# Substitutions in a minibinder against a Listeria DUF4440 protein

The binder covers a patch of the Listeria DUF4440 domain-containing protein formed by two short helices, a strand residue and an acidic loop. The patch mixes leucines with polar and charged side chains, and the 70-residue binder lays two helices across it.

Target sequence: MTSRNNYFYQLEKTHLNAENRTTMDEILNLLDDDFMEFGKSGKKTYKSDYLNITLPADQYEIFDFKSHSLDANSHLTTYTLVNHTTNETTLRSSVWKNRKGSWKLYFHQGTLIKS

Starting binder: SPEERRRNEAEVERTQREFDAAREVLVVALIRLRKAGGLNNPAAKEEADRAFVVYRRASKRFVAAEEALQ

This is the structural model for those sequences.
Amino acid sequence: MTSRNNYFYQLEKTHLNAENRTTMDEILNLLDDDFMEFGKSGKKTYKSDYLNITLPADQYEIFDFKSHSLDANSHLTTYTLVNHTTNETTLRSSVWKNRKGSWKLYFHQGTLIKS
Amino acid sequence: SPEERRRNEAEVERTQREFDAAREVLVVALIRLRKAGGLNNPAAKEEADRAFVVYRRASKRFVAAEEALQ
């Protein structure tokens, strides 16, 4: 994994709380103020909604991770996410934006894979 | 001491109220920012930034108060 690819891989692990040690403070700092998410259920979630949730302690595993530079200040990540706690598999995409030298999660979408 | 514990409990309650209030202000600021066209509105962005600073400070004070009680 290249160092830029690994950089965004680690950011996705932080965003997902994949190692069960991400704080809400870290999440809120990582999210772009204009952040929006389409959840696997079709629910739309904004940054303001994160202020009222508890981070899940699910056991996640990332497969097929790819990071694509769209331009100097925009990145697309795509991956498969296995949730071992719920036995669900989703396809994930994220758009990251560089805001004055800091990479922020601008958009995230999960799509449930039906068996 | 019993008096130290009472002081620590009062501090947790005070910092929790301040943290809850700061969270509400931040939620409102972020909603206003979204409705105002997002990061293209400098005044709404500044409001959200100020609310976030207050939120983080209140969060740290609350955590510190909880740790002192333990």

Every structure and outcome here reflects how a prediction model sees the interface, and none comes from an experiment. Each candidate carries substitutions in the binder and is compared with the parent sequence, the best design up to that point.

## 1. Position 55

The first candidate has isoleucine in place of Tyr55, which rests against target Leu28 and Leu51. It ranks far worse. No reliable binding arrangement is predicted, perhaps because a short, branched side chain cannot span both leucines as the ring does.

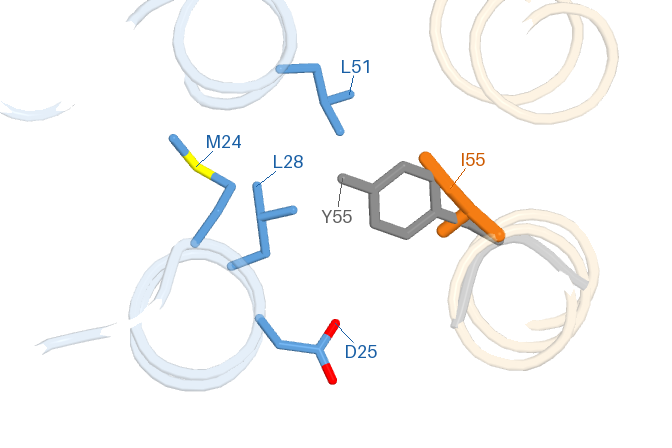
Isoleucine (new, orange) in place of Tyr55 (old, gray), overlaid on the parent's pose, with target Asp25, Leu28 and Leu51 in blue. In every panel, a dashed line is a polar contact in that particular model; the text counts only contacts that most of the models share.

## 2. Position 27

Arginine goes in place of Val27, which touches target Leu51. The candidate ranks better and becomes the parent sequence. Arg27 keeps that contact and adds target Ser48, probably thanks to its longer reach. Elsewhere, binder Arg34 gains a hydrogen bond to Ser48, while target Asp25 trades its salt bridge with binder Arg56 for hydrogen bonds from binder Tyr55 and Ser59.

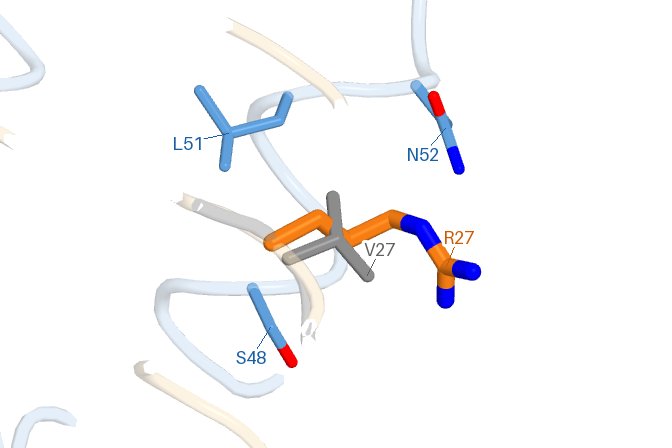
Arginine in place of Val27, with target Ser48, Leu51 and Asn52.

## 3. Positions 27 and 59

This candidate combines leucine in place of Arg27, which lies against target Ser48 and Leu51, with lysine in place of Ser59, which hydrogen-bonds to target Asp25. It ranks far worse, and the binder's placement becomes uncertain. Lost reach at 27 or crowding at 59 could be responsible.

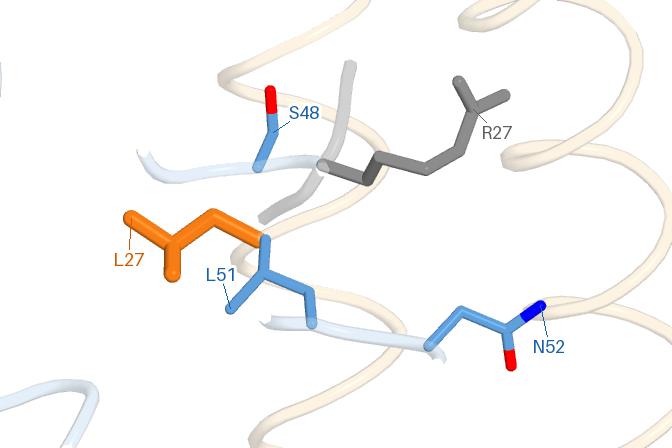
Leucine in place of Arg27, with target Ser48, Leu51 and Asn52.

## 4. Position 48

With glutamate in place of Ala48, which only grazes target Asp33, the design ranks worse. The new carboxylate sits close to that aspartate, so repulsion is a likely cause. Binder Leu30 also loses touch with Asp33, and hydrogen bonds to target Asp25 and Asn29 disappear.

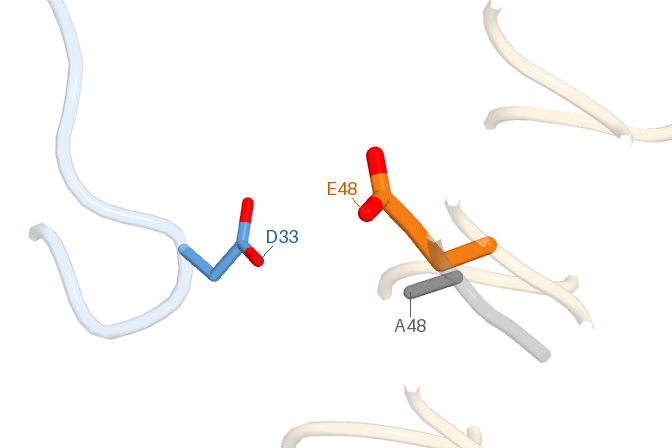
Glutamate in place of Ala48, with target Asp33.

## 5. Positions 33 and 38

Lysine goes in place of both Leu33, which contacts target Asp33, and Gly38, a loop residue that brushes target Asp34. The pair ranks worse. Lys33 forms a salt bridge with Asp33, but binder Lys45 loses its own, and Lys38 finds no lasting partner. One bridge may simply displace another, though losing a flexible glycine could also matter.

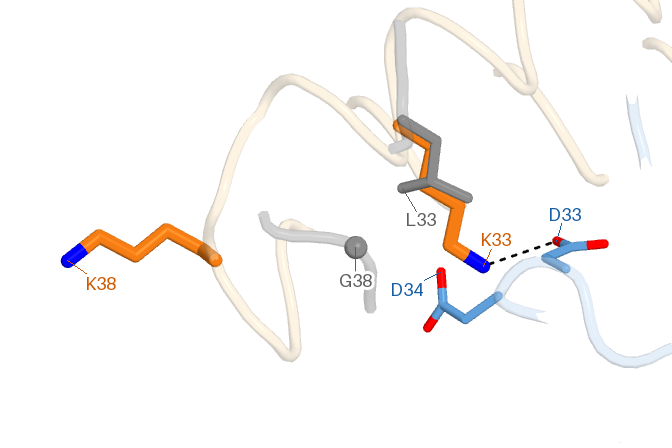
Lysines in place of Leu33 and Gly38, with target Asp33 and Asp34.

## 6. Position 23

Here tyrosine stands in place of Arg23, which leans on target Leu51. This ranks far worse and yields no dependable model of the complex. A rigid ring may fit poorly where a flexible chain lay, but there are no contacts to confirm it.

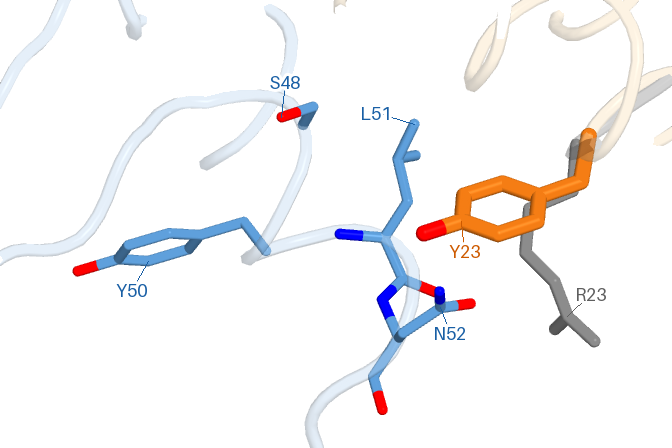
Tyrosine in place of Arg23, overlaid on the parent's pose, with target Tyr50, Leu51 and Asn52.

## 7. Positions 45 and 55

Arginine goes in place of both Lys45, which forms a salt bridge with target Asp33, and Tyr55, which hydrogen-bonds to target Asp25 and covers target Leu28 and Leu51. The candidate ranks far worse, with no trustworthy placement. Candidate 1 makes the missing tyrosine a suspect, although either substitution could contribute.

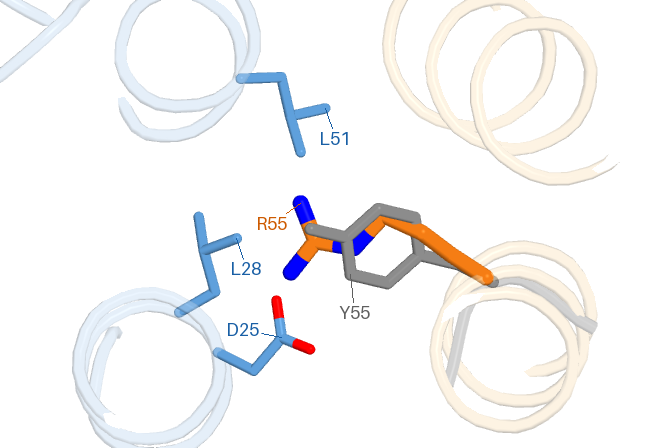
Arginine in place of Tyr55, overlaid on the parent's pose, with target Asp25, Leu28 and Leu51.

## 8. Positions 30 and 40

This candidate has tyrosine in place of Leu30, which touches target Asp33, Lys47 and Ser48, and glutamate in place of Asn40, which has no regular target partner. It ranks better, and both substitutions enter the parent sequence.

Tyr30 covers target Lys47, Ser48 and Leu51, while Glu40 remains unengaged. Binder Ile31, Leu39 and Phe52 gain contacts, although hydrogen bonds to target Asp25 and Asn29 are lost. Broader packing by the ring is a plausible explanation, but Glu40 may contribute too.

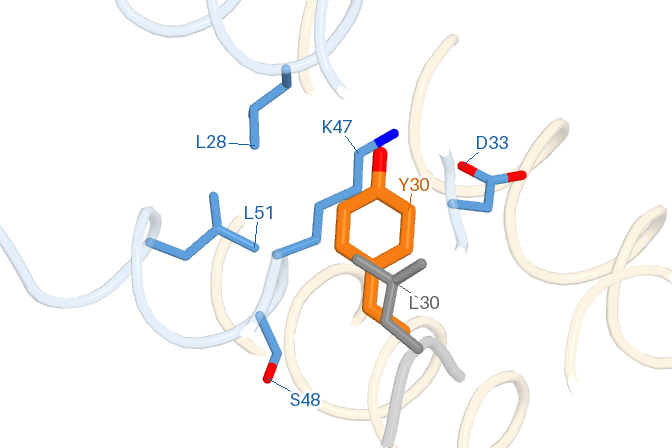
Tyrosine in place of Leu30, with target Lys47, Ser48 and Leu51.

## 9. Position 34

Isoleucine in place of Arg34, which lies against target Tyr46, ranks far worse. The prediction cannot position the binder with confidence. Arginine's long chain and flat charged tip suit an aromatic neighbour, and isoleucine may be too short to reach it.

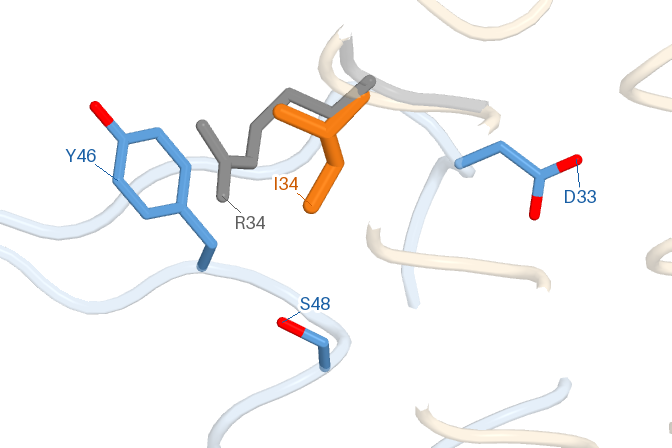
Isoleucine in place of Arg34, overlaid on the parent's pose, with target Asp33, Tyr46 and Ser48.

## 10. Position 30

Next comes threonine in place of Tyr30, whose ring spans target Lys47, Ser48 and Leu51. The result ranks far worse. Thr30 keeps the first two contacts but misses Leu51, and binder Phe52 no longer meets target Asp25. This suggests that size and reach matter at position 30.

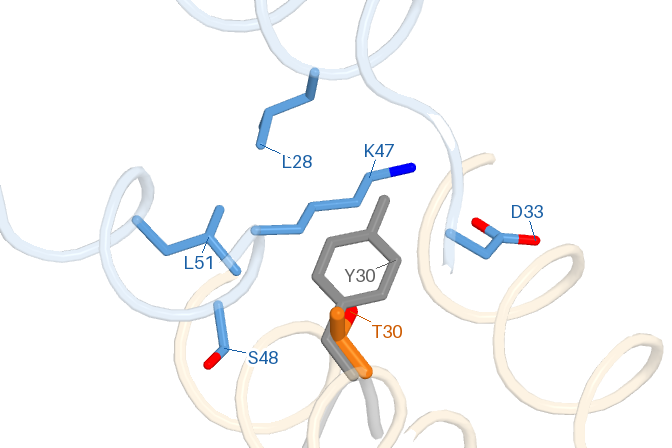
Threonine in place of Tyr30, with target Lys47, Ser48 and Leu51.

## 11. Positions 49 and 55

Histidine goes in place of Asp49, which sits near the similarly charged target Asp33, and lysine in place of Tyr55, which touches target Asp25, Leu28 and Leu51. Together they rank far worse, leaving the interface unresolved. Any relief of repulsion is probably outweighed by losing the ring, though the histidine is not tested alone.

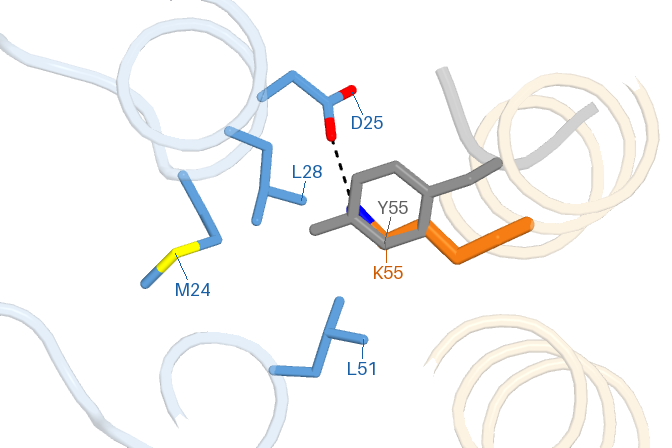
Lysine in place of Tyr55, with target Asp25, Leu28 and Leu51.

## 12. Position 39

The binder's loop receives lysine in place of Leu39, which contacts target Asp33 and Arg99. The ranking is about the same, so the parent sequence stays. Lys39 forms a salt bridge with target Asp32 but also lies against the positive Arg99, and attraction and repulsion may roughly cancel.

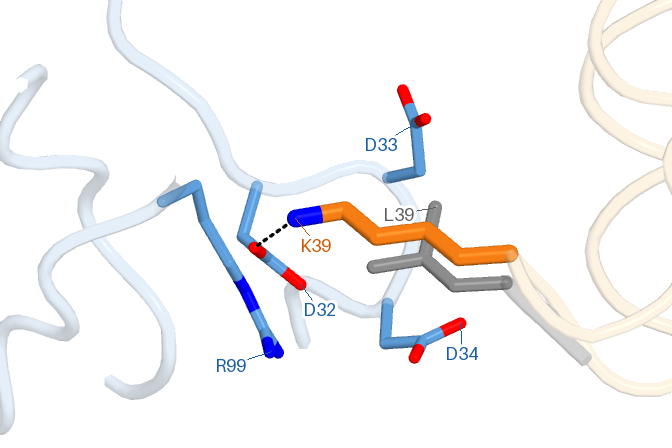
Lysine in place of Leu39, with target Asp32, Asp33 and Arg99.

## 13. Position 45

With asparagine in place of Lys45, the salt-bridge partner of target Asp33, the candidate ranks far worse. Shorter and uncharged, Asn45 hardly reaches the aspartate. The lost charge pair is the likely cause, even though binder Asp49 also ceases to sit near Asp33.

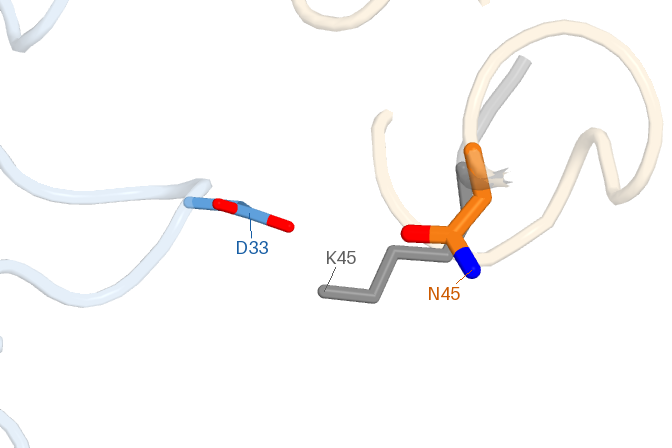
Asparagine in place of Lys45, with target Asp33.

## 14. Position 27

This candidate puts isoleucine in place of Arg27, which meets target Ser48 and Leu51. It ranks far worse. Like the original valine, Ile27 touches only Leu51, and binder Ile31, Phe52 and Arg56 lose packing contacts. Hydrogen bonds to target Lys47 and Asp25 appear, but they seem not to compensate for the shorter reach.

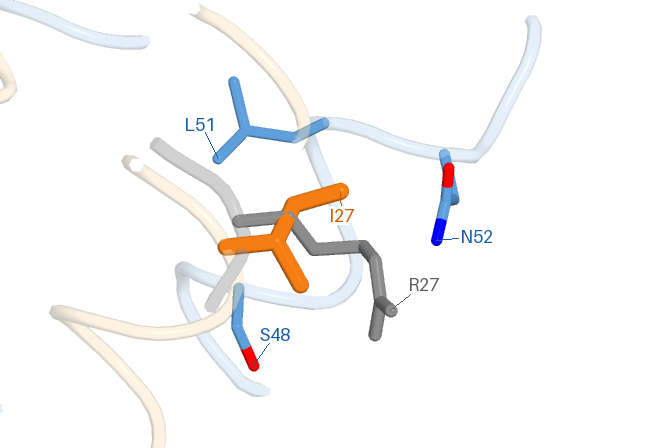
Isoleucine in place of Arg27, with target Ser48, Leu51 and Asn52.

## 15. Position 41

Arginine goes in place of Asn41, which makes no consistent contact with the target. This ranks better and is carried into the parent sequence. Arg41 forms a salt bridge with target Asp34, while binder Lys45 keeps its bridge to target Asp33. Binder Tyr30 also reaches target Leu28, and binder Leu39 loses its contacts. The gain probably comes from pairing a free aspartate without displacing an existing bridge.

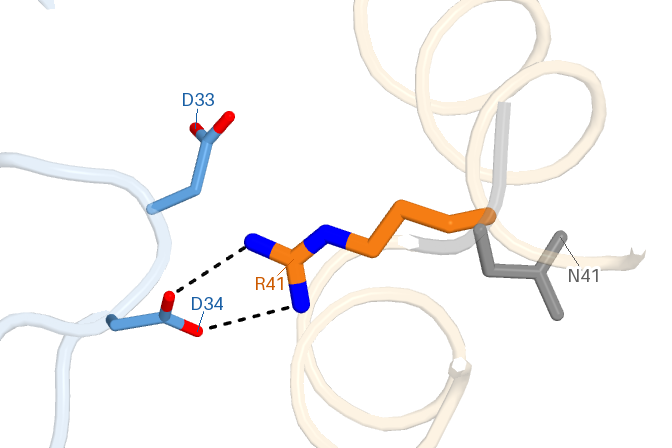
Arginine in place of Asn41, with target Asp33 and Asp34.

## 16. Position 26

Proline in place of Leu26, a first-helix residue resting on target Leu51, ranks far worse. Pro26 still touches Leu51, but binder Arg23 no longer does, and binder Tyr30 loses target Leu28, despite some new contacts from the second helix. Proline lacks the backbone hydrogen-bond donor that a helix uses, so it probably distorts this stretch.

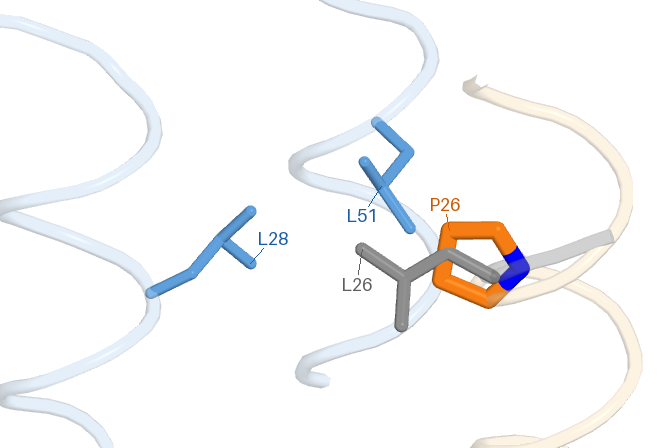
Proline in place of Leu26, with target Leu28 and Leu51.

## What the target wants from a binder

The best design is candidate 15, which ranks far better than the start and has a confidently predicted interface. It carries arginine in place of Val27, tyrosine in place of Leu30, glutamate in place of Asn40 and arginine in place of Asn41.

Final binder: SPEERRRNEAEVERTQREFDAAREVLRVAYIRLRKAGGLERPAAKEEADRAFVVYRRASKRFVAAEEALQ

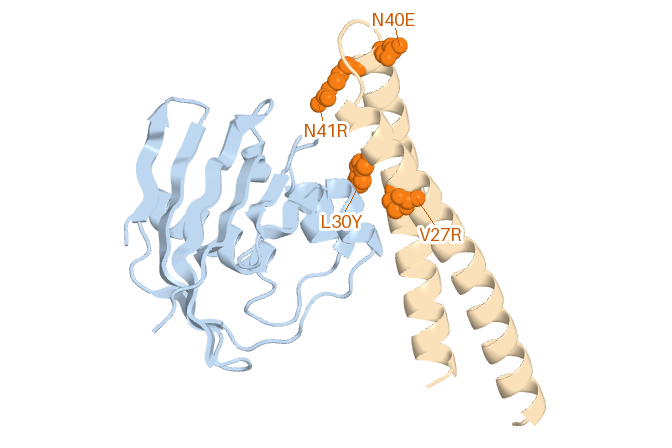
The final complex, with the target pale blue, the binder pale orange and side chains that differ from the start as orange spheres.

The predictions favor broad coverage of target Leu28 and Leu51, with tyrosines at binder positions 30 and 55, flanked by binder Leu26 and Phe52. They also favor long, flexible arginines at binder positions 23, 27 and 34, lying along target Leu51, Ser48 and Tyr46. At the acidic loop, they prefer a positive partner for each of two aspartates: binder Lys45 for target Asp33, and binder Arg41 for target Asp34. Hydrogen bonds to target Asp25 appear less decisive, and the role of binder Glu40 remains open.

The same predictions argue against shortening the side chains at binder positions 27, 30, 34 and 45, replacing the tyrosine at 55, or putting tyrosine at 23 or proline at 26. They also disfavor adding negative charge beside target Asp33, and they hint that a positive charge offers little where it competes for an occupied partner or lies against target Arg99.